# Reshaping a nanobody against DhaM, one design at a time

The target is the dihydroxyacetone kinase phosphoryl donor subunit DhaM from *Macrococcus armenti*.

Target sequence: MEILIVSHSEDVAKGTKVLLEQMAKDVVVKTTGGINGEIGTSIDDIIEMFDSVEGEAICFYDIGSSKMNIEMALEMNDYSNIHIAHYPVLEGAFLASVESILGKNTDEIFESLAQNFKEKIK

Starting nanobody: QVKLEESGGGLVQAGGSLRLSCAASGRWDAIFNAGWFRQTPGKERELVAAIEVASGRTHYADSVKGRFTISRDNAKSTVYLQMNSLKPEDTAVYYCAAQTEEYDGFYWGPGTQVTVSS

Predicted structure:
């Protein structure tokens, strides 16, 4: 299981990775964010990250234009192994990272995400 | 809201060229990404090319790189697909699509048939 972070900010993406790796030992986290040192996301960089995934992955994002670029990138190839999580990136990626290390599959992790954020969906 | 209409499809011989147009009506300024998808009967729709409308950055499926070019004309609220060196496997219904921040998902045109004869 790999955890993917897409953010408009390279620093936010990398900082999230550092936090997850300290709090969930041995978790595999990959990140992309920023365009040539500026704020933004790149469809090409997202595709490159998706192509690097070995097995199943859960992808978190910061805000709406990151989501749109992820959605476009998912259409470029057979990425049925990449699952978008529509939950707060820090809290969601942490929960997913811990459960990934515990050996839970994507369905189990998404059930936990849904339950944990039930009140925040309202 | 955004409404999309494709044109420029038709029958062409292998090795030939076509230019597809996608006219957008409504809030062109709200479109973040636009793209061209294609679908053959019995298969899932696939993305062929995408463009970020503001920056002009483009992306292409490997099967069309070097042959197809996506572009846009902001003044005409139109997205184009220049298709060169066409092959029989390019035969499909081509759909224009757009993303906005205000709508979860894609806006779709009705599609235009492209048929490449051998």
């Amino acid at each position: 299981m790999e955890i993917l972070i897409v953010s408009h900010s390279e620093d936010v993406a990398k900082g999230t990775k550092v936090l997850l790796e300290q709090m969930a030992k041995d978790v595999v986290v990959k990140t992309t964010g920023g365009i040539n040192g500026e704020i933004g996301t790149s469809i090409d960089d997202i595709i490159e990250m998706f192509d690097s995934v070995e097995g199943e992955a859960i992808c978190f994002y910061d805000i709406g234009s990151s989501k749109m670029n992820i959605e476009m990138a998912l259409e470029m190839n057979d990425y049925s192994n990449i699952h978008i999580a529509h939950y707060p990136v820090l809290e969601g990626a942490f929960l997913a990272s811990v459960e990934s290390i515990l050996g839970k599959n994507t369905d189990e992790i998404f059930e936990s995400l849904a339950q944990n954020f039930k009140e925040k969906i309202k | 809201q955004v409404k999309l209409e494709e044109s420029g499809g038709g029958l062409v011989q292998a090795g030939g060229s076509l230019r597809l147009s996608c006219a957008a009506s409504g809030r062109w300024d709200a479109i973040f990404n636009a793209g061209w998808f294609r679908q053959t009967p019995g298969k899932e729709r696939e993305l062929v090319a995408a463009i970020e409308v503001a920056s002009g950055r483009t992306h292409y499926a490997d099967s069309v790189k070097g042959r197809f070019t996506i572009s846009r004309d902001n003044a005409k609220s139109t997205v184009y697909l220049q298709m060169n060196s066409l092959k029989p496997e390019d035969t499909a219904v081509y759909y224009c699509a757009a993303q906005t921040e205000e709508y979860d998902g894609f806006y779709w045109g009705p599609g235009t048939q492209v048929t490449v004869s051998s």

Every structure and every binding outcome below was computed from predicted interfaces, and none has been measured. Residues are numbered sequentially along each chain.

## Arginine 57 to tryptophan

It seems that arginine 57 to tryptophan, placed in the starting design, was highly unfavorable to predicted binding. Arg57 sits in the binder's CDR2, where it packed against the target's Ile35. With tryptophan there, the model could not settle on a placement, so there are no new contacts to compare. Tryptophan's bulk may have been too much for a spot that a slender side chain had filled. The starting design remained the incumbent.

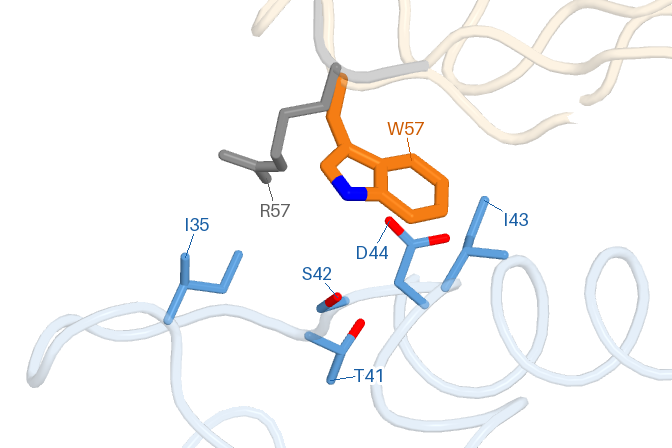
Arginine 57 to tryptophan, with the old side chain in gray, the new one in orange and target residues Ile35, Thr41, Ser42, Ile43 and Asp44 in blue, the variant being laid onto the earlier design's pose. Here and below, any dashes link polar atoms that lie close in one sampled model; the text counts only contacts that most of the models share.

## Alanine 34 to leucine, glutamate 52 to glutamine and arginine 57 to methionine

The thing to know about this trio of mutations is that, together, they were predicted to weaken the interaction with the target. The contacts alone would not suggest it. In CDR1, Leu34 grazed the target's Met72 just as Ala34 had. In CDR2, Glu52 had only brushed Ile43, whereas Gln52 packed on it and hydrogen-bonded to the backbone of Thr41 and Ile43. Met57 kept the packing on Ile35 and added Ser42. The contacts leave the loss unexplained, and it cannot be pinned on any one of the three. The incumbent stayed.

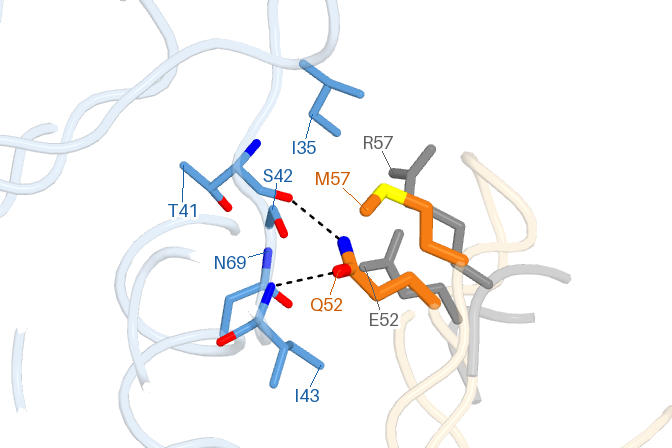
Glutamate 52 to glutamine and arginine 57 to methionine, shown near target residues Ile35, Thr41, Ser42, Ile43 and Asn69.

## Glutamate 52 to glutamine, glutamine 99 to lysine and aspartate 104 to serine

Once these three mutations were made, the binder was predicted to grip the target far more loosely than the incumbent did. Two of them fell in CDR3. Gln99 had hydrogen-bonded to the backbone of the target's Met68 and to Glu71, while packing on Met68 and Met72. Asp104 had formed a salt bridge with the target's Lys67, despite lying near the like-charged Glu71. No dependable complex emerged for the variant. Losing the negative charge opposite Lys67 may have contributed, but the mutations were not separated here. The incumbent was unchanged.

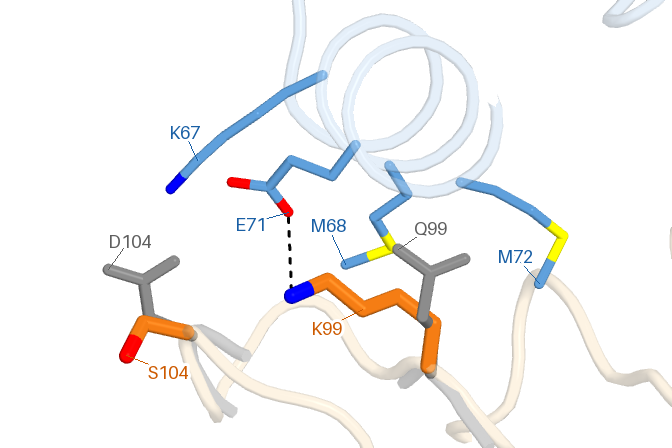
Glutamine 99 to lysine and aspartate 104 to serine, shown near target residues Lys67, Met68, Glu71 and Met72.

## Glutamate 101 to aspartate

The glutamate 101 to aspartate variant, modelled in complex with the target, was seemingly no different as a binder. Glu101, in CDR3, had packed on the target's Met68. The shorter Asp101 only skimmed Met68 and the target's Lys122. Since the negative charge was kept, the lost packing may simply have mattered little. With no clear gain, the mutation was not carried forward.

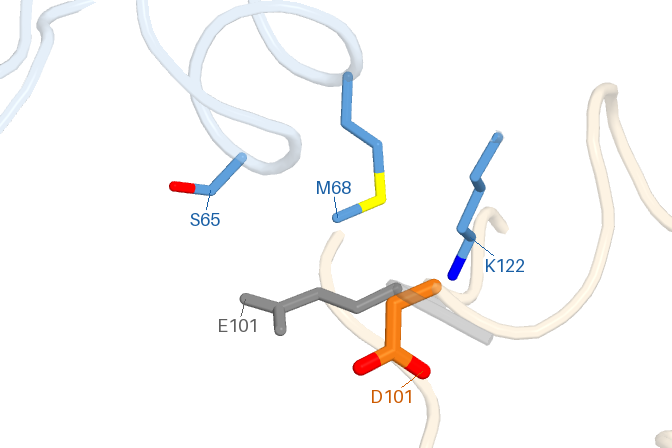
Glutamate 101 to aspartate, shown near target residues Ser65, Met68 and Lys122.

## Phenylalanine 32 to tryptophan

It seems that phenylalanine 32 to tryptophan, placed in the incumbent, was unfavorable to predicted binding. Phe32 is a CDR1 residue that packed on the target's Ser65 and Met68. Tryptophan is also aromatic but larger, and the prediction gave no trustworthy arrangement for it. The extra size may have crowded this part of the interface. The incumbent kept its phenylalanine.

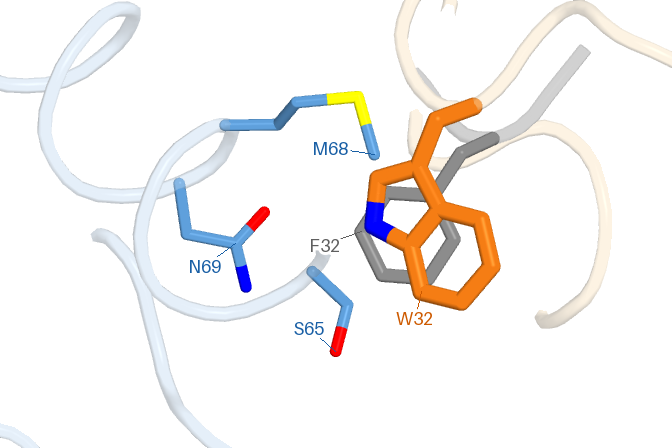
Phenylalanine 32 to tryptophan, shown near target residues Ser65, Met68 and Asn69.

## Histidine 59 to lysine

The thing to know about histidine 59 to lysine is that it was predicted to weaken the interaction with the target severely. His59, in CDR2, had hydrogen-bonded to the target's Asp44 and packed on both Asp44 and Met76. A lysine might be expected to suit an acidic neighbor, yet the model found no reliable pose. Perhaps a long, flexible chain could not replace the compact aromatic ring that served both residues. Histidine stayed in the incumbent.

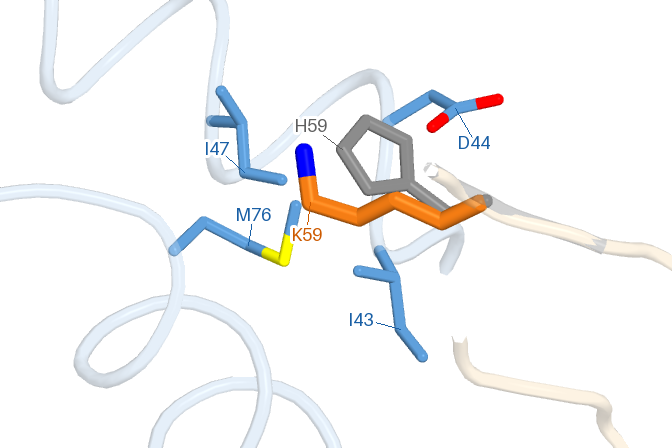
Histidine 59 to lysine, laid onto the earlier design's pose, with target residues Ile43, Asp44, Ile47 and Met76.

## Asparagine 33 to isoleucine

Once asparagine 33 to isoleucine was made, the binder was predicted to grip the target far more loosely than the incumbent did. Asn33, in CDR1, had one recorded role, a hydrogen bond to the target's Asn69. Isoleucine's side chain cannot hydrogen-bond, so that polar partner was probably left unsatisfied. The variant's placement was too uncertain to show what replaced the bond. The incumbent stood.

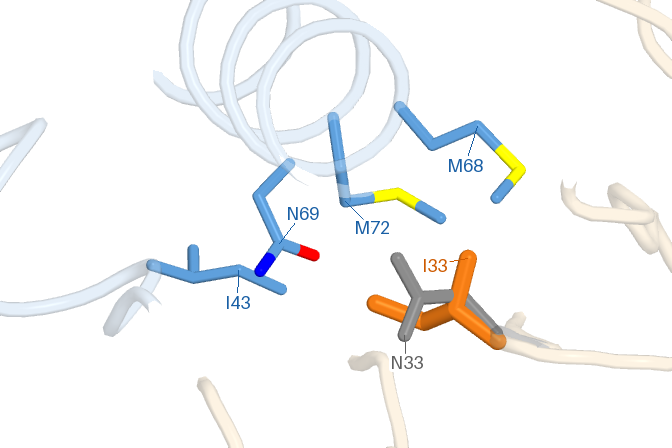
Asparagine 33 to isoleucine, laid onto the earlier design's pose, with target residues Ile43, Met68, Asn69 and Met72.

## Glutamine 99 to leucine

The glutamine 99 to leucine variant, modelled in complex with the target, was seemingly a much weaker binder. This design tested position 99 alone. Leucine is close to glutamine in size and could in principle still pack on the target's Met68 and Met72, but it cannot hydrogen-bond to the Met68 backbone or to Glu71. That loss is the likeliest reason for the drop, although the model offered no firm pose to confirm it. Gln99 was retained.

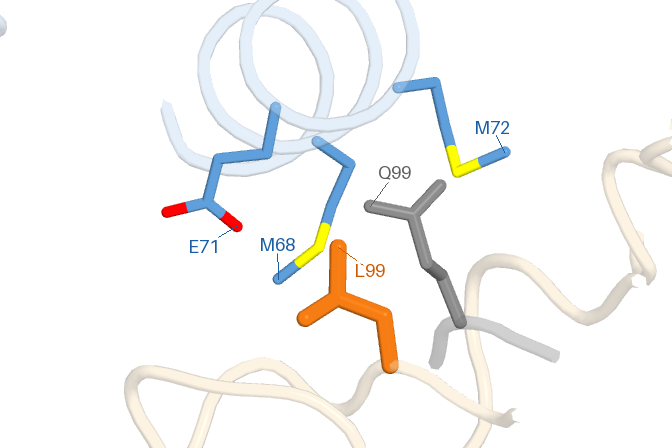
Glutamine 99 to leucine, shown near target residues Met68, Glu71 and Met72.

## Aspartate 104 to glycine

It seems that aspartate 104 to glycine, placed in the incumbent, was unfavorable to predicted binding. Glycine has no side chain to offer, so the salt bridge to the target's Lys67 had to go. So did the like charge near Glu71, but any relief there evidently did not compensate. The binding arrangement was left unresolved. Asp104 remained in the incumbent.

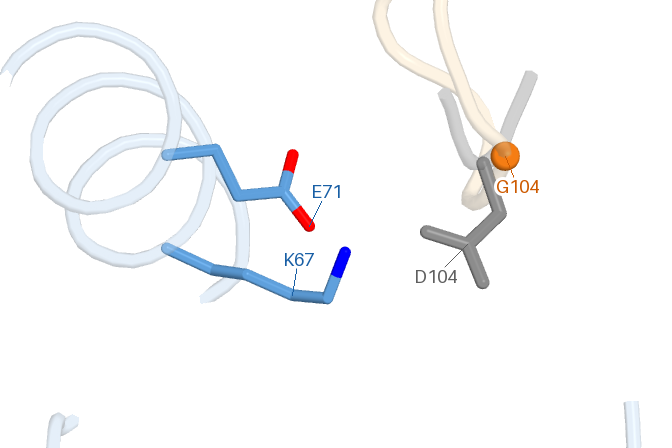
Aspartate 104 to glycine, shown near target residues Lys67 and Glu71.

## Phenylalanine 32 to glutamine, alanine 34 to valine and threonine 100 to tyrosine

The thing to know about this set of mutations is that, together, they were predicted to strengthen the interaction with the target. Gln32 still packed on the target's Ser65 and Met68, and it added hydrogen bonds to the Ser65 backbone and to Asn69. Val34 grazed Met72 and Tyr100 grazed Met68, much as their predecessors had, while the binder's Glu101 lost its packing on Met68. The new polar contacts at position 32 are a plausible cause, but the three mutations were not tested apart. All three were carried forward in a new incumbent.

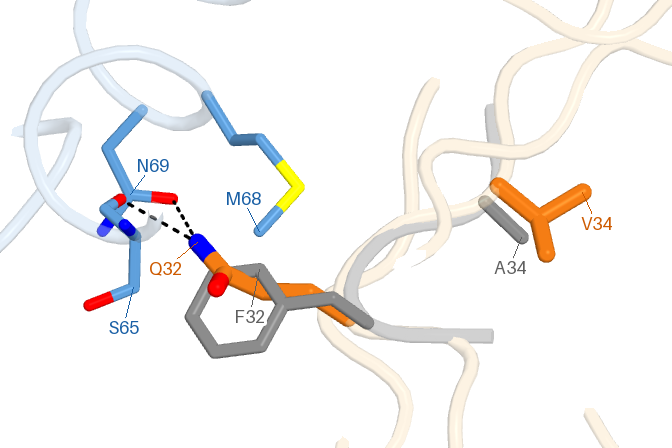
Phenylalanine 32 to glutamine and alanine 34 to valine, shown near target residues Ser65, Met68 and Asn69.

## Glutamine 32 to isoleucine

Once glutamine 32 to isoleucine was made, the binder was predicted to grip the target far more loosely than the new incumbent did. Isoleucine can pack but cannot form Gln32's hydrogen bonds to the Ser65 backbone and Asn69 of the target. Their loss may account for the result, though no confident complex was available to check. Gln32 stayed.

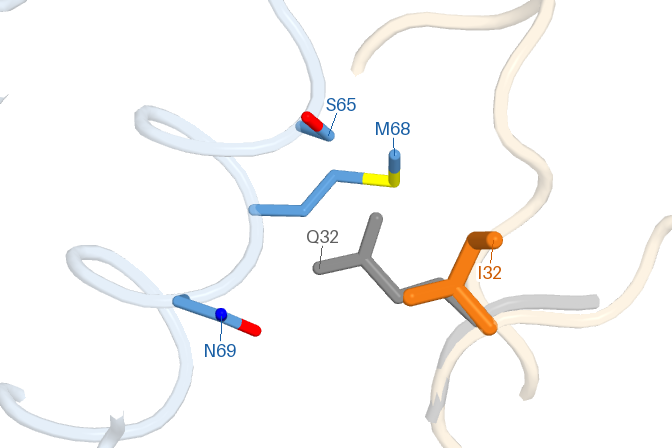
Glutamine 32 to isoleucine, laid onto the earlier design's pose, with target residues Ser65, Met68 and Asn69.

## Glutamate 101 to methionine

The glutamate 101 to methionine variant, modelled in complex with the target, was seemingly a much weaker binder. In this incumbent, Glu101 only grazed the target's Met68, so little visible contact was at stake. Methionine removes the negative charge that aspartate had preserved in the earlier, neutral swap, which hints that the charge matters. The contacts show no partner for it, and the variant's own pose was unclear. Glu101 was kept.

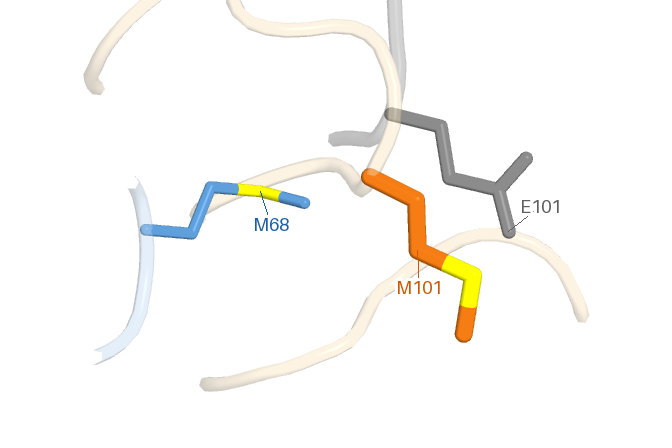
Glutamate 101 to methionine, laid onto the earlier design's pose, with target residue Met68.

## Tyrosine 100 to arginine

It seems that tyrosine 100 to arginine, placed in the incumbent, was highly unfavorable to predicted binding. Tyr100 made only slight contact with the target's Met68. Arginine brings a positive charge, which may sit poorly beside that nonpolar side chain. Still, so light a contact does not explain so large a drop, and the model gave no settled pose. Tyrosine stayed.

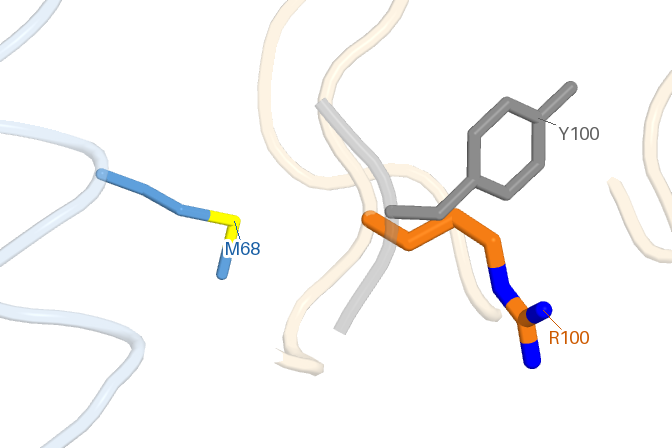
Tyrosine 100 to arginine, laid onto the earlier design's pose, with target residue Met68.

## Glycine 105 to aspartate

The thing to know about glycine 105 to aspartate is that it was predicted to weaken the interaction with the target severely. Gly105, in CDR3, lay just within reach of the target's Glu71. Aspartate put a negative charge near another one, so repulsion is a reasonable inference. The prediction did not converge on a convincing complex, and the glycine was kept.

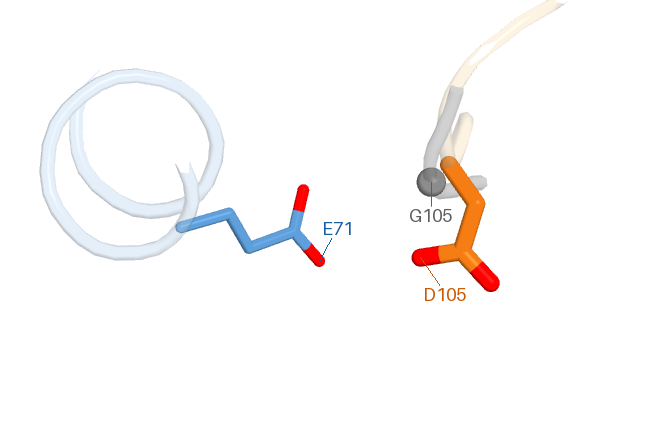
Glycine 105 to aspartate, laid onto the earlier design's pose, with target residue Glu71.

## Serine 55 to alanine

Once serine 55 to alanine was made, the binder was predicted to grip the target more tightly than the incumbent did. This CDR2 residue had no lasting contact with the target before the mutation, and none after it. The contacts therefore do not explain the gain. Ala55 was carried forward in a new incumbent.

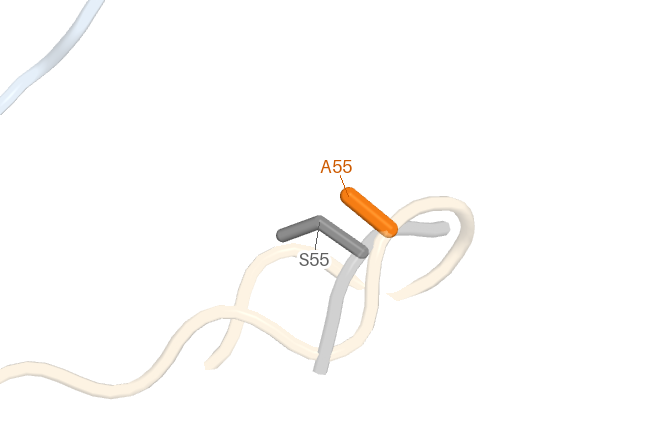
Serine 55 to alanine, at a position with no target residue close enough to be drawn.

## Alanine 50 to proline

The alanine 50 to proline variant, modelled in complex with the target, was seemingly a stronger binder. Ala50, in CDR2, had packed only on the target's Met72. Pro50 packed on Ile43, Met72 and Met76, probably because its larger nonpolar side chain covers more of that surface. Nearby, the binder's Glu52 gained a hydrogen bond to the Ile43 backbone, and His59 shifted its packing from Ile43 to Ile47. Pro50 was carried forward.

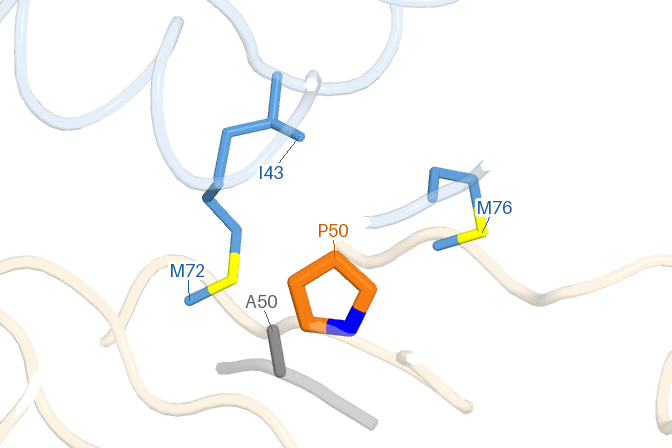
Alanine 50 to proline, shown near target residues Ile43, Met72 and Met76.

## The final design

That last variant was the overall best, and it was predicted to bind far better than the starting design. It carries glutamine 32, valine 34, proline 50, alanine 55 and tyrosine 100.

Final nanobody: QVKLEESGGGLVQAGGSLRLSCAASGRWDAIQNVGWFRQTPGKERELVAPIEVAAGRTHYADSVKGRFTISRDNAKSTVYLQMNSLKPEDTAVYYCAAQYEEYDGFYWGPGTQVTVSS

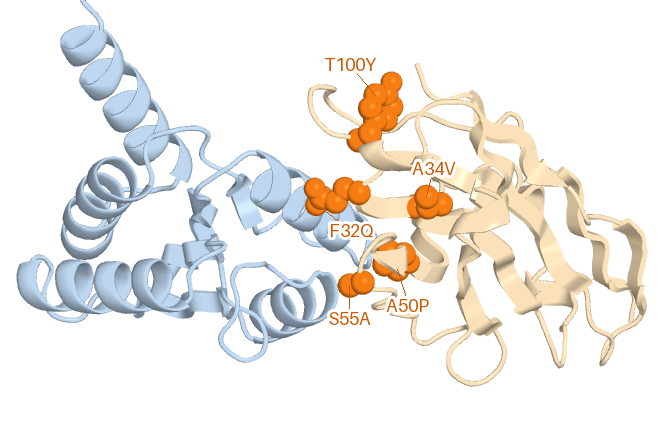
The whole final complex, with the target in pale blue, the binder in pale orange and the side chains that differ from the start as orange spheres.

## What this target wants from a binder

The predictions favor a binder that combines nonpolar packing with well-placed polar groups. The target's Met72 and Met76 anchor the greasy part, met by the binder's Phe37, Leu47, Pro50 and Phe106. Of these, only position 50 was varied, and there a compact but fuller nonpolar side chain did better than alanine.

Around that patch, polar matches seem to matter. Position 33 favors asparagine, facing the target's Asn69, and position 99 favors glutamine, which reaches the Met68 backbone. Position 59 favors histidine, which bonds to Asp44 and also packs. Position 104 favors aspartate, opposite Lys67. At position 32, glutamine looks best, though its gain arrived with two other mutations; tryptophan and isoleucine both did worse in the designs where they were tried.

Charge needs care. An added acid at position 105, near Glu71, was predicted to be costly, as was arginine at position 100. Position 101 tolerated aspartate but not methionine, so an acidic residue is the safer choice. At position 57, tryptophan is best avoided, while methionine was tried only in company and remains unresolved, as does glutamine at position 52. Finally, alanine at position 55 helped without touching the target, a reminder that contacts do not account for every predicted gain.